Researcher: The target is a PaaX-like transcriptional repressor C-terminal domain-containing protein from Enterobacterales.

Target sequence: MEECWHLTEQNEMYEAFIALFRPLLPLLRDCDPSELTPDRCFQIQLLLIHFYRRVVLKDPLLPEELLPAHWAGQTARQLCINIYQRVSPGALAFVSER

Starting nanobody, numbered sequentially like the target: QVQLQESGGGVVGPGGSLRLACAFSGRVRRLLIMAWFRQTPGEERDFVAAIGGETGITSYGDFVEGRFTITRDNAKNTVNLQMNFLKPEDTADYYCAALVELLSGRLYLYWGQGTQVTVSS

Here is the predicted structure of the unmutated complex.
Amino acid sequence: MEECWHLTEQNEMYEAFIALFRPLLPLLRDCDPSELTPDRCFQIQLLLIHFYRRVVLKDPLLPEELLPAHWAGQTARQLCINIYQRVSPGALAFVSER
Amino acid sequence: QVQLQESGGGVVGPGGSLRLACAFSGRVRRLLIMAWFRQTPGEERDFVAAIGGETGITSYGDFVEGRFTITRDNAKNTVNLQMNFLKPEDTADYYCAALVELLSGRLYLYWGQGTQVTVSS
């Protein structure tokens, strides 16, 4: 009875993560390389991971068959991967130079 | 173009509370994230808390352990960090940061000047 409410709340957290980070991806692709400095890449990556970890650590990770319709977890994961791949080279360069 | 002004730092005893504020000014297309970081001498900046500009979703560094709360007041263009149960290891300079999409469509990360928090025994 109450269990649907907890999955709904978890899915809303995934949707909020998506709403927060989806706009970032085209901005990163269209960014002038001089604007996407190693320091900036590192800070974006740090923020991305902290927000994603907050959402994913509360996920019970149920099988697909038990998930509600319109589950946003897979979309959130793919978005996180896409942004991470864009910023991780610069973030590595930043850490390596310090 | 964008300016961040921190306030609310000070000296407090262990177990005490402080409320930091960060005032955002300037025109941007989108305020993506506002965040707090902290730094002790000789160390790198450490993540404290962040809040999504439109979504209100929050995240905290592991050391926060439920003691801090980040909130946003859109009417005042401010982000607050309520810090409770402060410990001596929370002593640091606290910096506000804003990740924004400028009117030009460019992505920028801005920093404030910092505010000192001292938790003394």

Modeller: All structures and binding effects here are computed, and would need confirming by experiment.

Researcher: With the starting nanobody as the reference, what about proline in place of Thr58, aspartate in place of Ser59 and asparagine in place of Arg106?

Modeller: The variant comes out behind in the prediction, with no reliable binding position. In the reference, CDR2's Thr58 and Ser59 hydrogen-bond to target Arg54 and the His50 backbone, while CDR3's Arg106 forms a salt bridge with target Glu35. Proline may distort the backbone, and aspartate cannot normally donate a hydrogen bond.

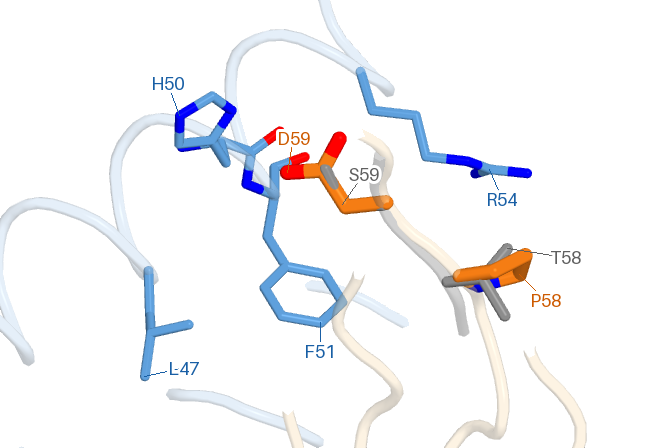
Asp59 and Pro58 overlaid on the reference pose near target His50, Phe51 and Arg54, with old side chains gray, new ones orange and target residues blue. The close-ups each come from a single predicted structure, whose polar contacts are dashed; the text counts only contacts that most of the models share.

Researcher: And leucine in place of Ile33, with tyrosine in place of Gly52?

Modeller: That is predicted to be very harmful, and its placement is uncertain. CDR1's Ile33 nestles among target Leu20, Phe21, Leu47 and Phe51. CDR2's Gly52 grazes the same patch, where a ring may not fit.

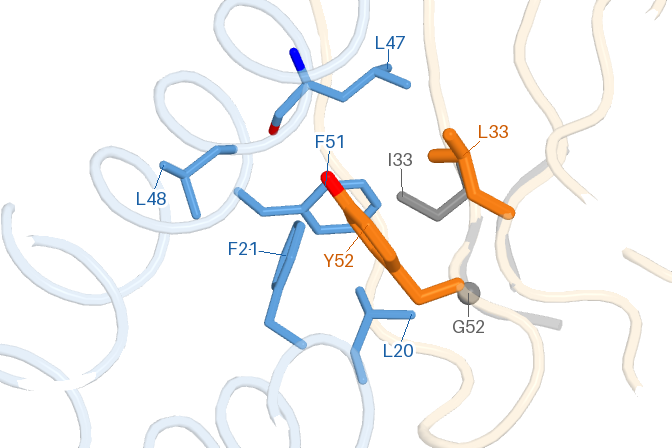
Leu33 and Tyr52 overlaid on the reference pose near target Leu20, Phe21, Leu47 and Phe51.

Researcher: Aspartate in place of Ile33 and methionine in place of Ala50?

Modeller: Far behind in the prediction, without a dependable pose. Aspartate would bury a charge in that hydrophobic patch, and methionine may crowd target Phe51, which CDR2's small Ala50 already touches.

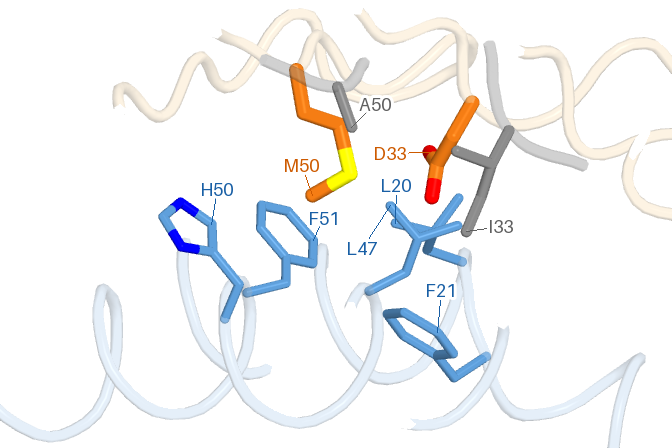
Asp33 and Met50 with target Leu20, Phe21, Leu47 and Phe51.

Researcher: How about tyrosine in place of Leu32 and valine in place of Ile57?

Modeller: The pair is predicted to be harmful, leaving the docking unresolved. CDR1's Leu32 only brushes the target, around Leu24. CDR2's Ile57 rests against target Ala16 and Phe51, and the shorter valine may fill that space less well.

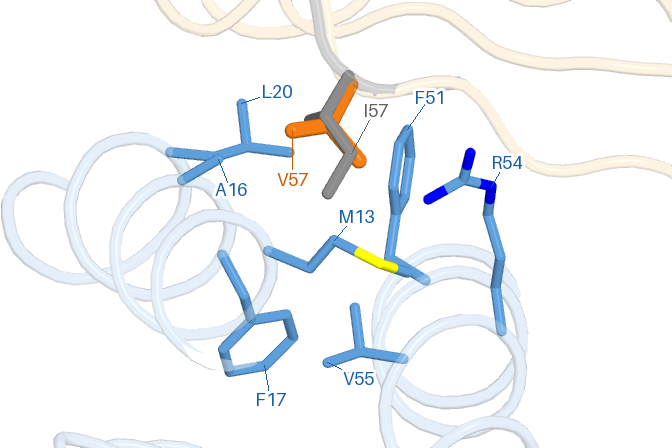
Val57 overlaid on the reference pose near target Ala16, Phe17 and Phe51.

Researcher: Isoleucine in place of both Leu32 and Leu109, plus methionine in place of Ala50?

Modeller: This comes out behind in the prediction, with no trustworthy arrangement. Crowding at target Phe51 is again possible, but branching nearer the backbone could also disturb CDR1, or the contact between CDR3's Leu109 and target Gln43.

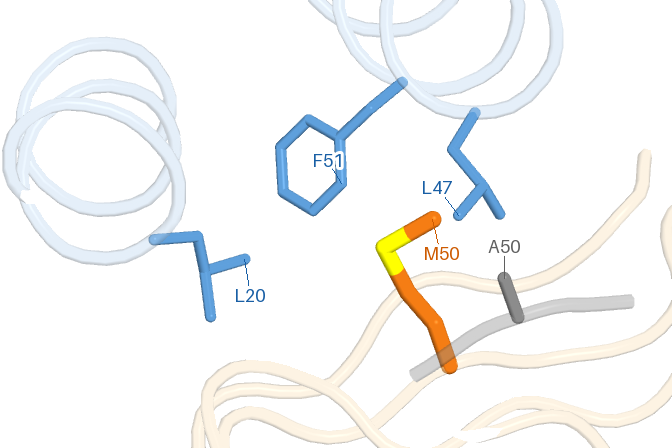
Met50 with target Leu20, Leu47 and Phe51.

Researcher: What do threonine in place of Ile57 and glutamate in place of Gly105 do?

Modeller: They are predicted to be harmful, and the complex is poorly defined. Threonine offers target Phe51 less nonpolar surface than isoleucine. Glutamate adds an acid where CDR3 skims target Leu27, near the already negative Glu35.

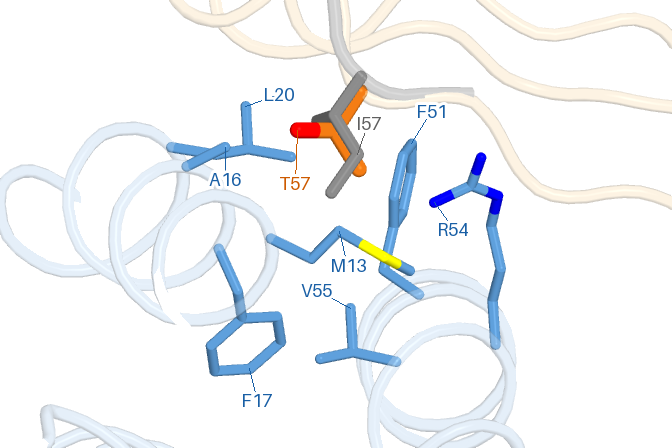
Thr57 overlaid on the reference pose near target Ala16, Phe17 and Phe51.

Researcher: Glutamate in place of Gly52 and tryptophan in place of Leu107?

Modeller: The prediction puts this far behind and cannot place it reliably. CDR3's Leu107 fits against target Leu24, Leu27 and Leu28, where tryptophan may be too large. Glu52 would bring both bulk and charge toward target Leu20 and Phe51.

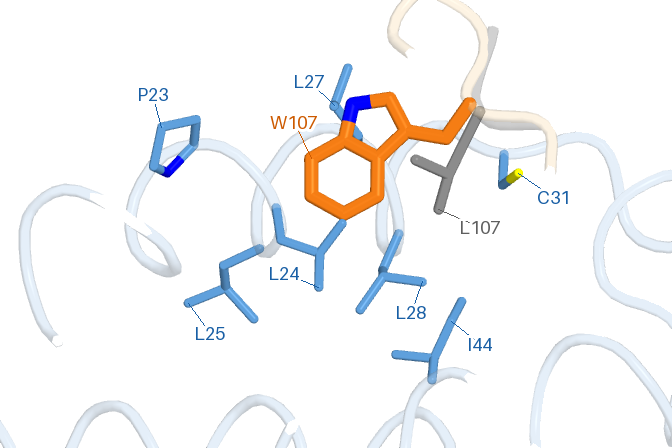
Trp107 overlaid on the reference pose near target Leu24, Leu27 and Leu28.

Researcher: Threonine in place of Ser59, with phenylalanine in place of Leu107?

Modeller: Predicted to be harmful, with a doubtful pose. Threonine keeps the hydroxyl, but its methyl may crowd target His50 and Phe51. A flat, rigid ring may also suit the target's leucine cluster less well than leucine does.

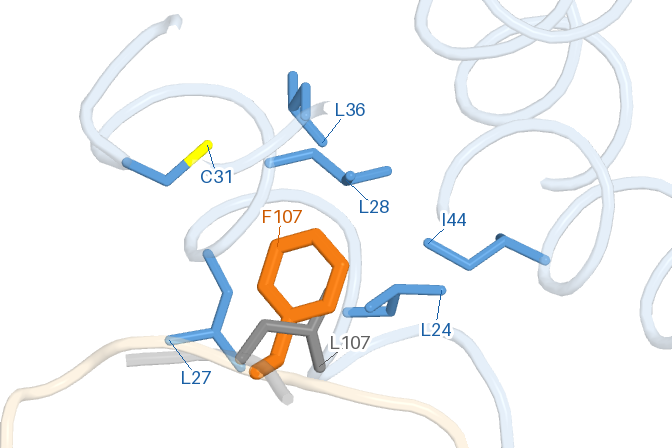
Phe107 with target Leu24, Leu27 and Leu28.

Researcher: What about glutamine in place of Arg30 and serine in place of Thr55?

Modeller: The variant comes out far behind in the prediction, with no settled position. CDR1's Arg30 lies against target Pro23, and CDR2's Thr55 against target Ala19 and Leu20. Serine lacks threonine's methyl, but these modest contacts don't explain so large a drop.

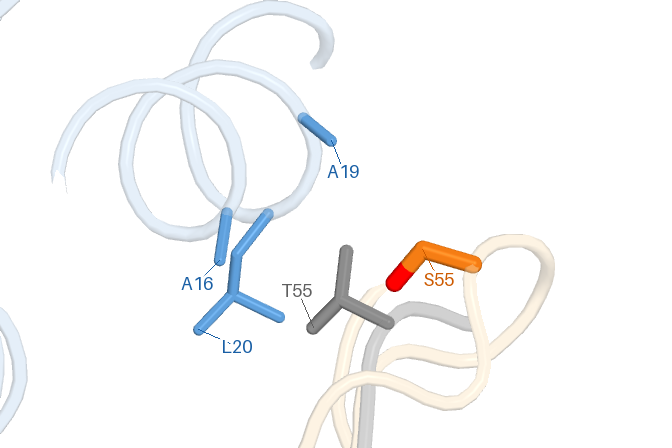
Ser55 with target Ala16, Ala19 and Leu20.

Researcher: Phenylalanine in place of Leu32 and aspartate in place of Ser59?

Modeller: These are predicted to be harmful, and the docking is unreliable. The ring might crowd the target near Pro23 and Leu24, while aspartate would face the His50 backbone without serine's hydroxyl.

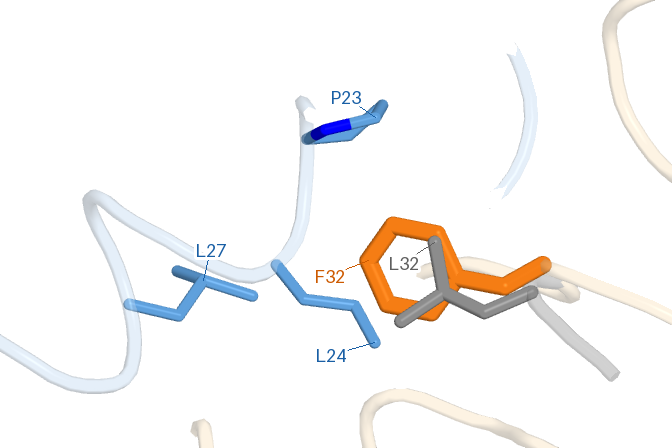
Phe32 with target Pro23, Leu24 and Leu27.

Researcher: Threonine in place of Leu99 and lysine in place of Arg106?

Modeller: Very harmful, by the prediction, with no clear binding mode. Lysine keeps the charge that pairs with target Glu35, so suspicion falls partly on shrinking CDR3's Leu99, although it only grazes target Leu24 and Ile44.

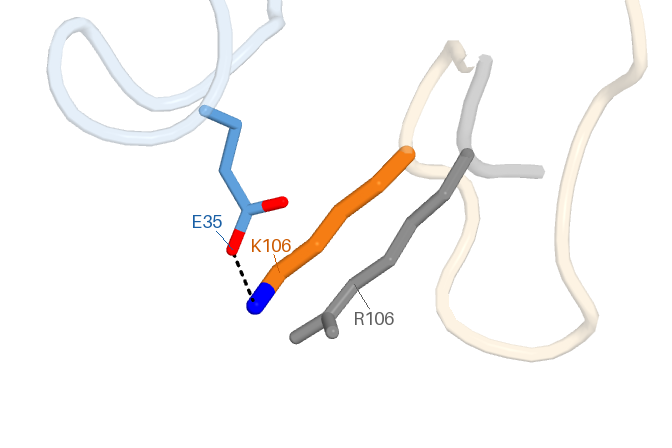
Lys106 with target Glu35.

Researcher: Glutamate in place of Gly52, serine in place of Thr55 and leucine in place of Glu101?

Modeller: This lands far behind in the prediction, its orientation uncertain. Both CDR2 changes border target Leu20, and each has appeared in another steep fall. CDR3's Glu101 leans on target Leu27, but leucine's effect there cannot be separated out.

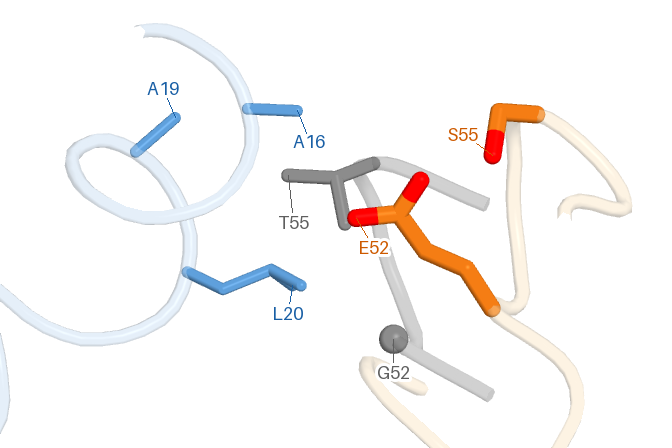
Glu52 and Ser55 with target Ala16, Ala19 and Leu20.

Researcher: Tyrosine in place of Ile33, arginine in place of Leu99 and asparagine in place of Tyr108?

Modeller: Together they are predicted to be very harmful, and no pose is convincing. The first two push polar groups toward hydrophobic target surface, while the third removes the CDR3 ring that lies against target Arg40.

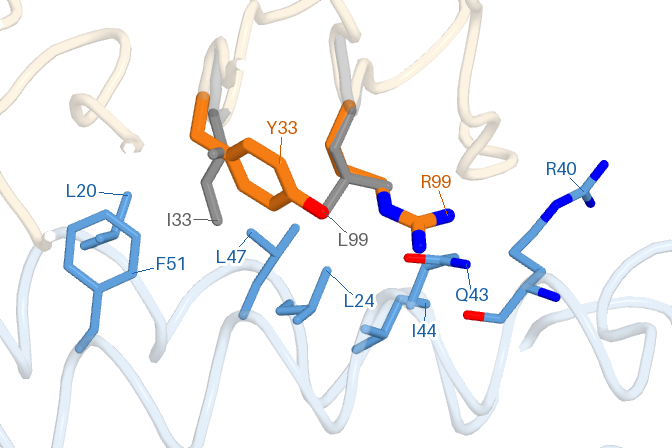
Tyr33 and Arg99 overlaid on the reference pose near target Leu20, Leu24, Ile44 and Phe51.

Researcher: Phenylalanine in place of Ile33, serine in place of Arg106 and isoleucine in place of Leu107?

Modeller: The combination is predicted to be harmless, about level with the reference, which stays. Phe33 keeps isoleucine's partners, Ser106 trades the salt bridge for hydrogen bonds to target Glu35 and Arg40, and Ile107 holds the leucine cluster while reaching target Ile44. The pose shifts: framework Phe47 gains target Phe51 and Arg54, while framework Glu44 loses its salt bridge to target Arg98. Gains and losses may cancel.

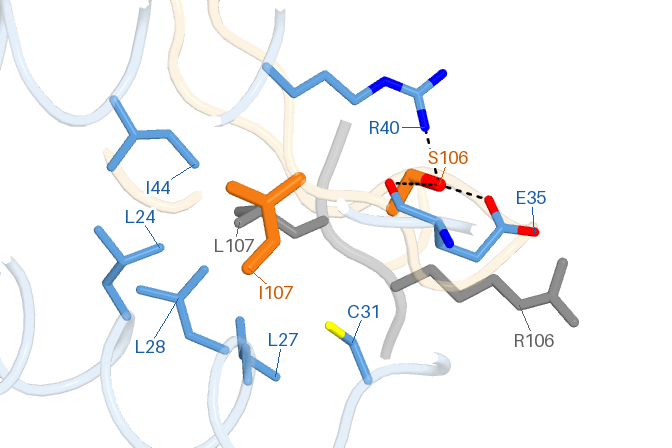
Ile107 and Ser106 with target Leu24, Leu27, Leu28, Glu35, Arg40 and Ile44.

Researcher: Methionine in place of Ile33, valine in place of Gly105 and histidine in place of Leu109?

Modeller: This comes out far ahead in the prediction and becomes the reference. Flexible Met33 keeps the hydrophobic patch and extends to target Leu24. Where Leu109 met only target Gln43, His109 also hydrogen-bonds to Asp39 and Arg40, plausibly a better match for that polar stretch. Val105, like glycine, just skims target Leu27. Framework Trp111 gains a hydrogen bond to target Asp39, though the binder's Glu44 loses its salt bridge. No single change can take the credit.

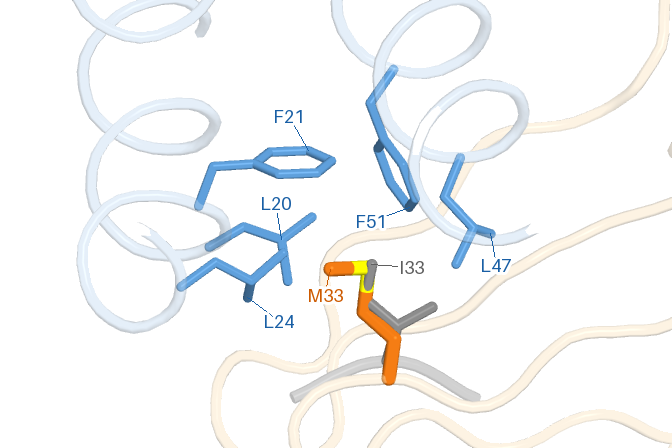
Met33 with target Leu20, Phe21, Leu24, Leu47 and Phe51.

Researcher: On that reference, histidine in place of Arg30 and tyrosine in place of Leu99?

Modeller: The pair is predicted to be helpful and is carried forward. Leu99 sat against target Leu24 and Ile44; Tyr99 instead lies on Leu47 and Gln43, hydrogen-bonding to the latter. A ring with a hydroxyl seems suited to this border between nonpolar and polar surface. Arg30 was hardly touching target Pro23, and His30 has no lasting contact. The gain comes despite Met33 losing target Leu24, and the His109 and Trp111 hydrogen bonds to target Arg40 and Asp39, respectively, disappearing.

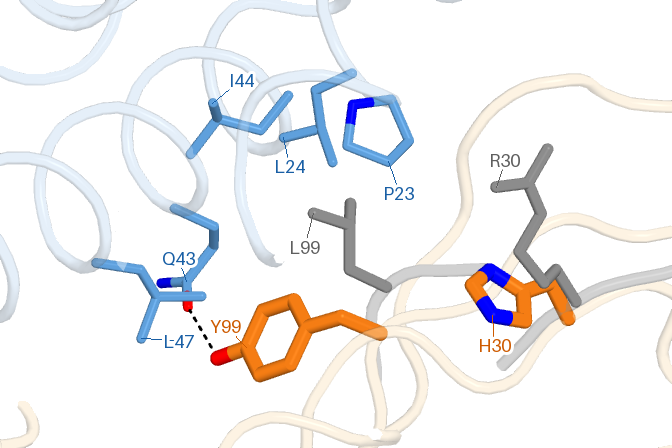
Tyr99 and His30 with target Pro23, Leu24, Gln43, Ile44 and Leu47.

Researcher: Now tyrosine in place of Gly52 and phenylalanine in place of Leu107?

Modeller: That variant falls far behind in the prediction and has no dependable placement, so the reference stays. Rings may overfill the space beside target Leu20 and Phe51, and the leucine cluster. Every variant replacing Gly52 drops steeply, though always alongside other changes.

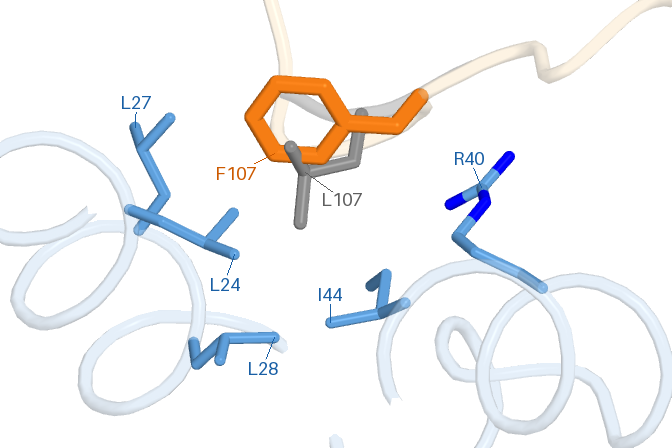
Phe107 with target Leu24, Leu27 and Leu28.

Researcher: Lysine in place of Val105 and methionine in place of Arg106?

Modeller: These come out ahead in the prediction and are kept. In the reference, Arg106 lies against target Leu27 and Cys31, with no salt bridge left to lose. Met106 rests against target Glu35, and the binder's Tyr108 gains a hydrogen bond to that glutamate. Val105 grazed target Glu35, whereas Lys105 grazes Leu27. A small adjustment of the loop may explain the gain.

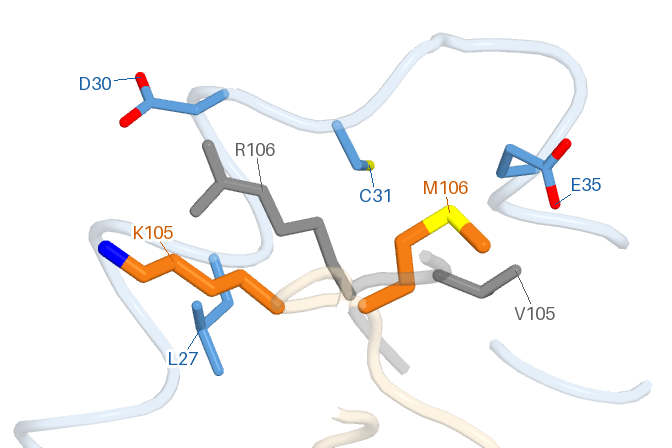
Met106 and Lys105 with target Leu27, Cys31 and Glu35.

Researcher: Which design is best overall?

Modeller: This last variant, far ahead of the start in the prediction and with a confidently modelled interface. It carries His30, Met33, Tyr99, Lys105, Met106 and His109.

Final sequence: QVQLQESGGGVVGPGGSLRLACAFSGRVRHLLMMAWFRQTPGEERDFVAAIGGETGITSYGDFVEGRFTITRDNAKNTVNLQMNFLKPEDTADYYCAAYVELLSKMLYHYWGQGTQVTVSS

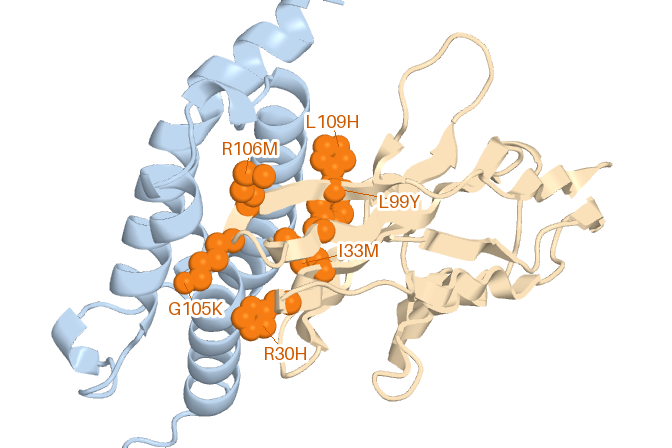
The final complex, with the target pale blue, the binder pale orange and side chains that differ from the start as orange spheres.

Researcher: What does this target want from a binder?

Modeller: The predictions favor hydrophobic side chains of fitting size along its helices: methionine at binder position 33 against target Leu20, Phe21, Leu47 and Phe51; Ala50 and Ile57 against target Phe51; and an aliphatic residue at 107 against target Leu24, Leu27 and Leu28. Framework Phe37 and Phe47 cover target Leu46.

Around that core they favor hydrogen bonds, from binder Ser59 to the target's His50 backbone, Tyr99 to Gln43, Tyr108 to Glu35 and His109 to Asp39. Position 106 needs no charge, and the salt bridge from binder Glu44 to target Arg98, present in the final model, comes and goes.

They disfavor replacing Gly52 with bulky or charged residues, enlarging Ala50, trimming Thr55 or Ile57, altering Ser59, placing rings at 32 or 107, and burying charge at 33 or 99. Since every variant combines changes, each of these position-by-position lessons is an inference.